Researcher: The target is the bacterial plasmid maintenance system killer protein.

Target sequence: MIVSFRHKGLAKLFASGSSPKVAPALHNRCLRILDALDAASAPGGMNFPGFDFHALNGFNPTRYTVHVNGPWCITFEFEGENAARVDLEQYH

Starting minibinder: EVKVITSKIKATLKDPEGNEYELTIVSRFNPKKGQYTILAVLREKNDDSKFLKMFFEKDPKTGKVTVEEEIKGGLSPSAILLFFFLLYLYLFR

The two are predicted to dock like this:
Amino acid sequence: MIVSFRHKGLAKLFASGSSPKVAPALHNRCLRILDALDAASAPGGMNFPGFDFHALNGFNPTRYTVHVNGPWCITFEFEGENAARVDLEQYH
Amino acid sequence: EVKVITSKIKATLKDPEGNEYELTIVSRFNPKKGQYTILAVLREKNDDSKFLKMFFEKDPKTGKVTVEEEIKGGLSPSAILLFFFLLYLYLFR
């Protein structure tokens, strides 16, 4: 389950279904990803077609990424069965 | 105060061939928007390449219902039938 967020707008979106800090076009896709993440008990539970799930280089502990849309990704870590420090990031 | 209501169910299933699966159902209801979604995932426990995923969404403003479905790998026909039977029981409980 998700236990913490780095992105406050994403936390609000997950809790309330809307957020002024997340573009409306991203809301449904982000919510779908967050619901899957909250249901996962390990990082591999996010390995779905279309998510482009993979680990990011250079992070300790390991951070993972899932593609949202365009340049946007949701990144996270796992602490045991829990997803932590969930963020919404733009890649370059 | 009105909050988004979530429900999560997790179950282990076994088909007649002895394969084990994990069924997860997550529902989300936003009473402020009247929006209702269900994510249902059936995954074989020892082979993460074999899964069935369904996402249901009803848009309260338009009344439009969307269903997205994805099946991966060679899930047994009995596992697929069991998935839909249990999802039916969940929806009409």
């Amino acid at each position: 389950m998700i236990v913490s967020f780095r992105h406050k707008g994403l936390a609000k979106l997950f809790a309330s279904g809307s957020s002024p800090k997340v573009a409306p076009a991203l809301h449904n896709r982000c919510l779908r990803i967050l619901d899957a993440l909250d249901a996962a008990s390990a990082p591999g539970g996010m390995n779905f077609p279309g998510f482009d799930f993979h680990a990011l280089n250079g992070f300790n502990p390991t951070r993972y990424t899932v593609h949202v849309n365009g340049p946007w990704c949701i990144t996270f870590e796992f602490e045991g069965e829990n997803a932590a420090r969930v963020d919404l990031e733009q890649y370059h | 105060e009105v909050k988004v209501i979530t429900s999560k169910i997790k179950a282990t299933l076994k088909d007649p061939e002895g394969n084990e699966y994990e069924l997860t159902i997550v529902s989300r209801f936003n009473p402020k928007k009247g929006q209702y979604t269900i994510l249902a995932v059936l995954r074989e426990k020892n082979d993460d390449s074999k899964f069935l995923k369904m996402f249901f969404e009803k848009d309260p403003k338009t009344g439009k219902v969307t269903v997205e479905e994805e099946i991966k790998g060679g899930l047994s026909p009995s596992a697929i039938l069991l998935f839909f039977f249990l999802l039916y029981l969940y929806l009409f409980r």

Modeller: Every structure and binding effect discussed here is inferred by computation, not observed in an experiment.

Researcher: What happens when the binder takes V4T, K8R, R28V and F55W together?

Modeller: Predicted binding is weaker, so the starting design remains the parent. The variant cannot be placed reliably. In the parent, V4 rests on target A15 and S16, K8 hydrogen-bonds to the target D38 backbone, R28 engages target F14 and D35, and F55 lies against target R32. Valine cannot keep R28's salt bridge to D35, a plausible cost, though the edits are not separated.

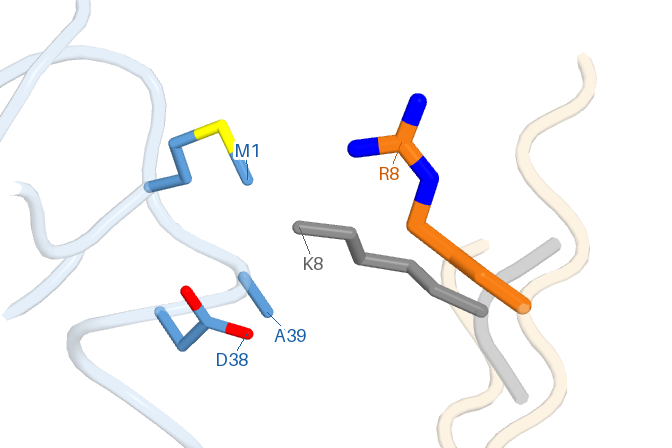
Binder edit K8R overlaid on the parent's pose near target M1, D38 and A39, with the old side chain gray, the new one orange and target residues blue. Dashes in these pictures mark polar contacts in a single prediction; the discussion ignores those that don't recur across predictions.

Researcher: What about L39M, in the third strand?

Modeller: Predicted affinity rises, and this becomes the parent. Methionine covers target D35 and A36 as leucine does, but its flexibility may let the sheet settle differently. The pose shifts, bringing binder R43 onto target G45 and binder D48 onto target G44, while binder K8, R28 and E70 give up contacts.

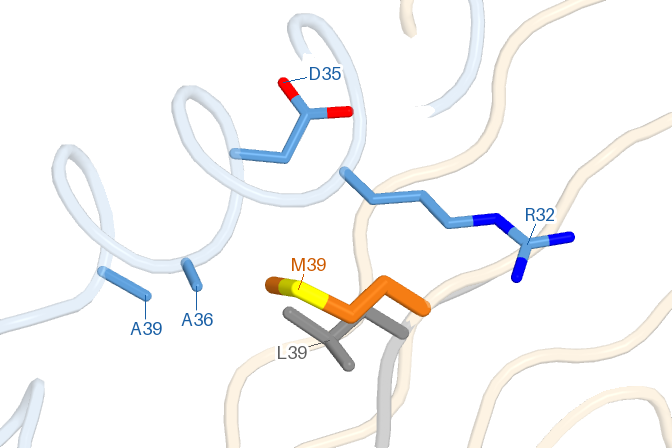
Binder edit L39M beside target R32, D35, A36 and A39.

Researcher: And T6R, in the first strand?

Modeller: It is predicted to be beneficial and is carried forward. Threonine has no stable contact, whereas arginine reaches target F14 and forms salt bridges with D35 and D38. A long, positive side chain appears to suit this acidic stretch of helix. Binder K8 also settles against target D38, and binder R28 against target L31.

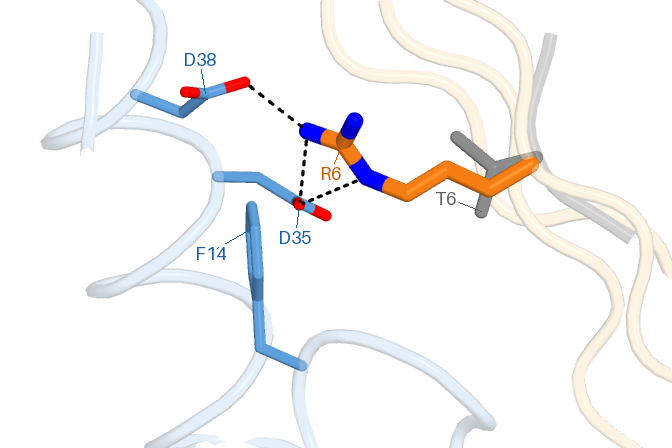
Binder edit T6R with target F14, D35 and D38.

Researcher: How does the combination of R6T, D48P, F55W and E70G fare?

Modeller: Predicted binding is far weaker, and the parent stays. Reverting R6 removes its salt bridges and its contact with target F14, while proline loses binder D48's contact with target G44. Tryptophan still meets target R32, and binder position 70 has no steady partner either way. The reversion probably contributes, given the previous variant, but glycine might also loosen the fifth strand.

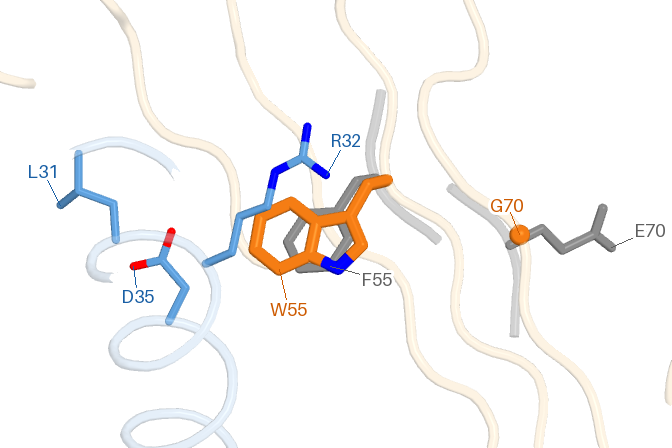
Binder edits F55W and E70G, with target L31, R32 and D35.

Researcher: What does E69D do in the fifth strand?

Modeller: Predicted affinity falls, so glutamate stays. Binder E69 forms a salt bridge with target R32, which aspartate only grazes. The charge is unchanged, suggesting that the side chain, shorter by a methylene, lacks the reach.

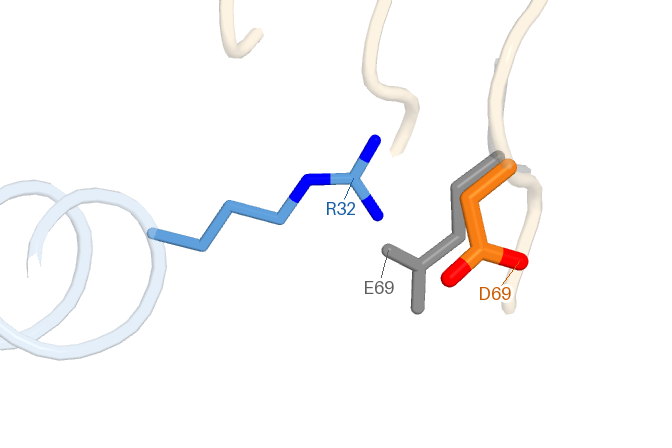
Binder edit E69D and target R32.

Researcher: And next door, E68V?

Modeller: That is predicted to be strongly deleterious and is dropped. Binder E68 only brushes target R32, and valine makes no lasting contact. Losing negative charge near that arginine may matter, but the contacts do not explain so large an effect.

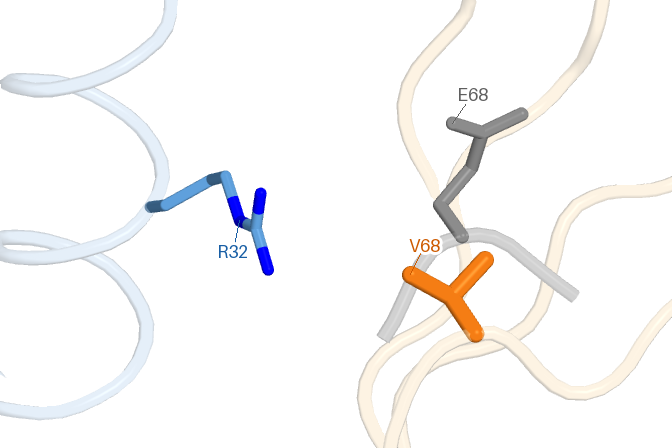
Binder edit E68V with target R32.

Researcher: Back on the first strand, what comes of K8N?

Modeller: The variant is inferior by the score, so lysine is retained. Binder K8 lies along target D38, hydrogen-bonding to its backbone and pairing with its charge. Asparagine, shorter and neutral, hardly reaches it. Binder K10 picks up contacts with target A39, apparently without making up the difference.

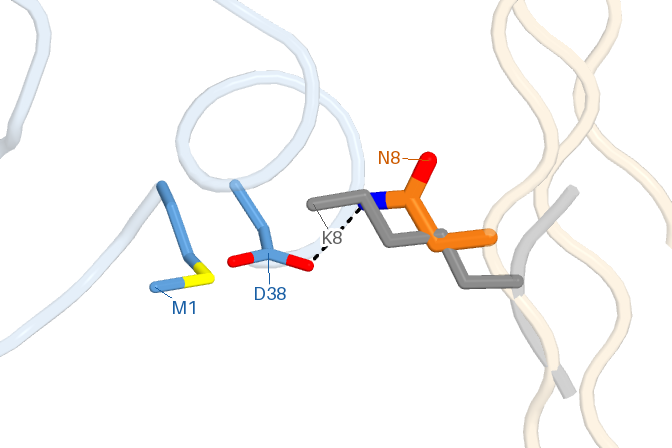
Binder edit K8N near target M1 and D38.

Researcher: What is the effect of M39R?

Modeller: Predicted affinity falls sharply, and methionine stays. Binder M39 sits against target D35 and A36, whereas the arginine variant has no dependable binding geometry. Despite the nearby aspartate, a bulky charged group may be hard to bury against the target helix.

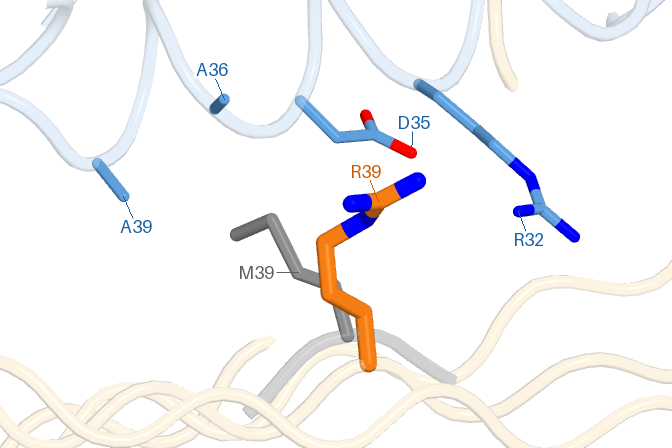
Binder edit M39R overlaid on the parent's pose, with target R32, D35, A36 and A39.

Researcher: And M39A at the same position?

Modeller: It is predicted to be neutral, leaving the parent unchanged. Alanine loses target A36 and scarcely meets D35. The binder shifts, so its V26 reaches target A39 and its E22 hydrogen-bonds to target S41, although E22 also nears the like-charged target E81 and binder R43 loses contacts. These changes may cancel out.

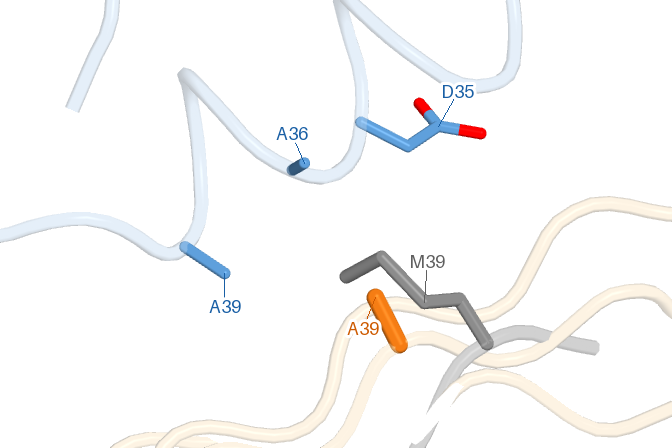
Binder edit M39A beside target D35, A36 and A39.

Researcher: What about K10R, T37V, F55W and L82Y together?

Modeller: Predicted binding is stronger, and all four enter the parent. Unlike the lysine, R10 hydrogen-bonds to the target A39 backbone. V37 gains a glancing contact with target D35, and the larger W55 ring spans target R32 and D35, where phenylalanine meets only R32. Binder position 82, in the helix, has no steady contact before or after.

The pose also shifts. Binder V4 and R6 gain hydrogen bonds to the target backbone at A15 and F14, respectively, while the salt bridges from binder R6 to target D38 and binder E69 to target R32 disappear. No single edit can take the credit. F55W also appears in earlier losing variants, so a combination says little about each member.

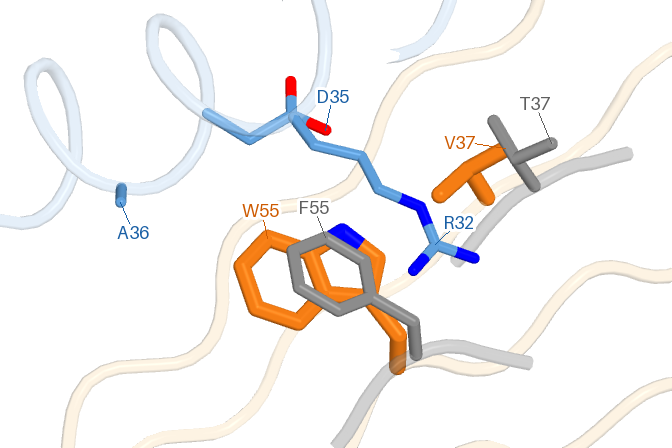
Binder edits F55W and T37V with target R32, D35 and A36.

Researcher: How does R28F, in the second strand, compare?

Modeller: It is predicted to be severely damaging and is not kept. Binder R28 lies across target L31 and D35, forming a salt bridge with the latter. With phenylalanine, the placement of the binder becomes uncertain. A ring offers nonpolar surface but cannot pair with aspartate, which suggests that the charge matters here.

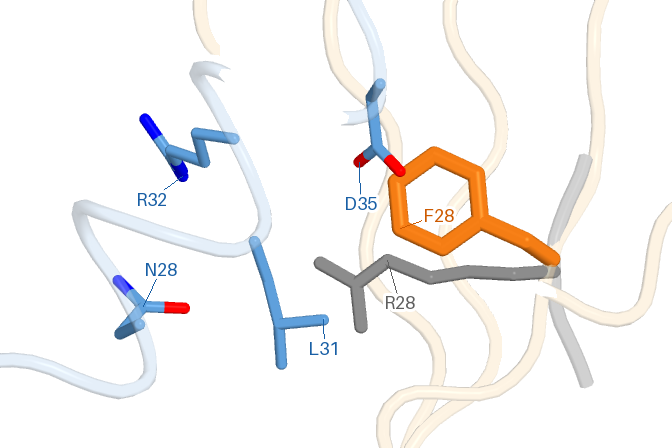
Binder edit R28F overlaid on the parent's pose, near target N28, L31, R32 and D35.

Researcher: What follows from V4Y, R10H, E22N and M39K?

Modeller: Predicted binding is much weaker, so the parent stands. There, V4 nestles against target A15 and S16, R10 bonds to the target A39 backbone, E22 bonds to target S41, and M39 covers target A36. The variant yields no trustworthy pose. M39K echoes M39R by putting charge at a packing site, but any of these edits could contribute.

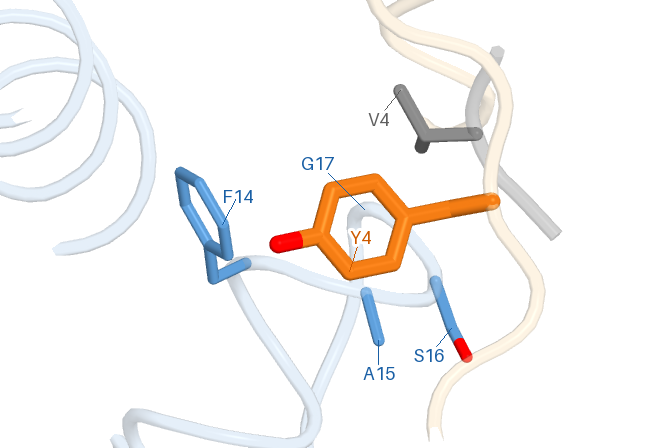
Binder edit V4Y overlaid on the parent's pose, with target F14, A15, S16 and G17.

Researcher: And K8R, R28L, K53V and E70D?

Modeller: This variant is far inferior by the score and is set aside. In the parent, K8 bonds to the target D38 backbone, R28 pairs with target D35, K53 leans on target F48, and E70 skims target P49. The new contacts are unknown because the variant has no reliable placement. Replacing R28 with a nonpolar residue again accompanies a loss, although it is not isolated here.

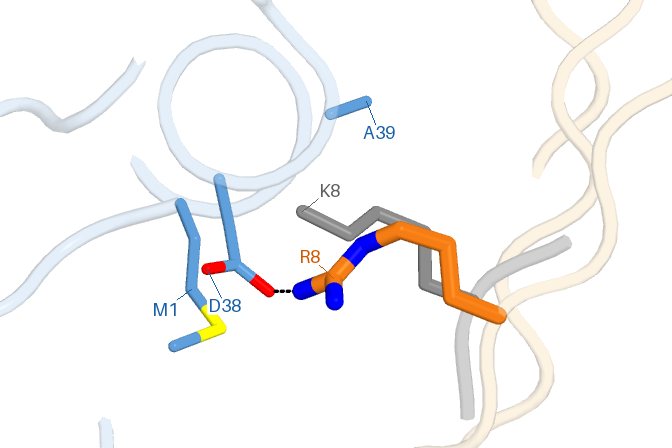
Binder edit K8R with target M1, D38 and A39.

Researcher: What happens with V2I, V37A, F51L and E70P?

Modeller: Predicted affinity falls, and none is adopted. Binder F51 rests against target F48 and P49, while leucine holds neither. Binder positions 37 and 70 lose their faint contacts, and position 2 still just grazes target S16. Binder I71 gains target P49, but binder T24 leaves target A39. Lost aromatic packing is a reasonable suspect, as is proline's disruption of a strand.

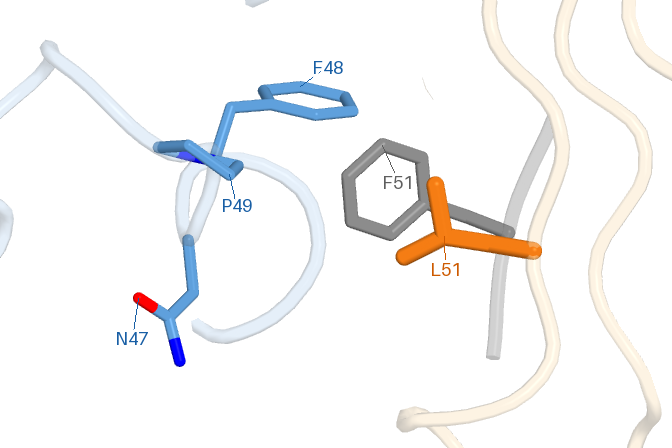
Binder edit F51L beside target N47, F48 and P49.

Researcher: What about I71L, in the fifth strand?

Modeller: It is predicted to be tolerated, with essentially no change, so the parent keeps isoleucine. Neither side chain makes steady contact with the target in this comparison, and both are similar in size and hydrophobicity.

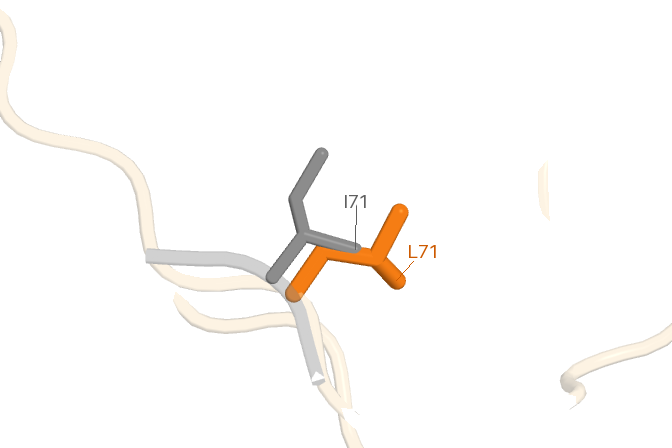
Binder edit I71L, with no target residue near enough to draw.

Researcher: And K53A, in the fourth strand?

Modeller: That is predicted to be advantageous and is kept. Alanine touches target F48 as lysine does. Elsewhere, binder W55 gains hydrogen bonds to target D35 and the R32 backbone, and binder E69 recovers its salt bridge with target R32, while binder V41 leaves target F48. Removing a long, charged side chain beside that ring may let the neighbouring residues seat better.

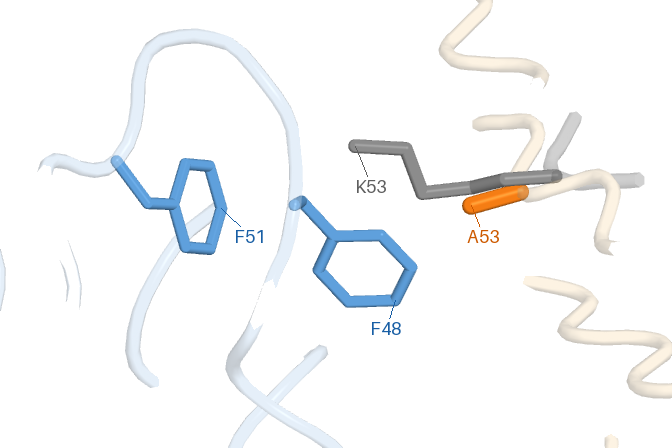
Binder edit K53A with target F48 and target F51.

Researcher: Which design comes out best overall?

Modeller: The K53A variant, which also carries T6R, K10R, T37V, L39M, F55W and L82Y. Its predicted binding is far stronger than the starting design's, and its interface is modelled with confidence.

Final sequence: EVKVIRSKIRATLKDPEGNEYELTIVSRFNPKKGQYVIMAVLREKNDDSKFLAMWFEKDPKTGKVTVEEEIKGGLSPSAILYFFFLLYLYLFR

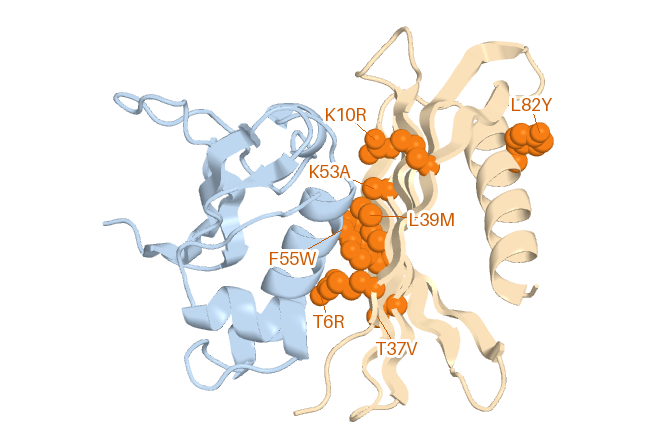
The whole final complex, with the target pale blue, the binder pale orange and side chains that differ from the start as orange spheres.

Researcher: What does this target want from a binder?

Modeller: The predictions favor a sheet that matches the charges along the target helix. Long, positive side chains at binder positions 6, 8 and 28 face target D35 and D38, with R6 and R28 also covering target F14 and L31. Glutamates at binder positions 68 and 69 answer target R32. Binder V4, R6, K8 and R10 add hydrogen bonds to the target backbone.

For packing, they favor methionine at binder position 39 against target D35 and A36, with alanine tolerated, and a small alanine at binder position 53 against target F48. Aromatic binder residues F51, over target F48 and P49, and W55, over target R32 and D35, fit as well, though their support comes only from combined edits.

They argue against positive charge at binder position 39, nonpolar replacements for binder R28 or E68, and shorter side chains at binder positions 6, 8 and 69.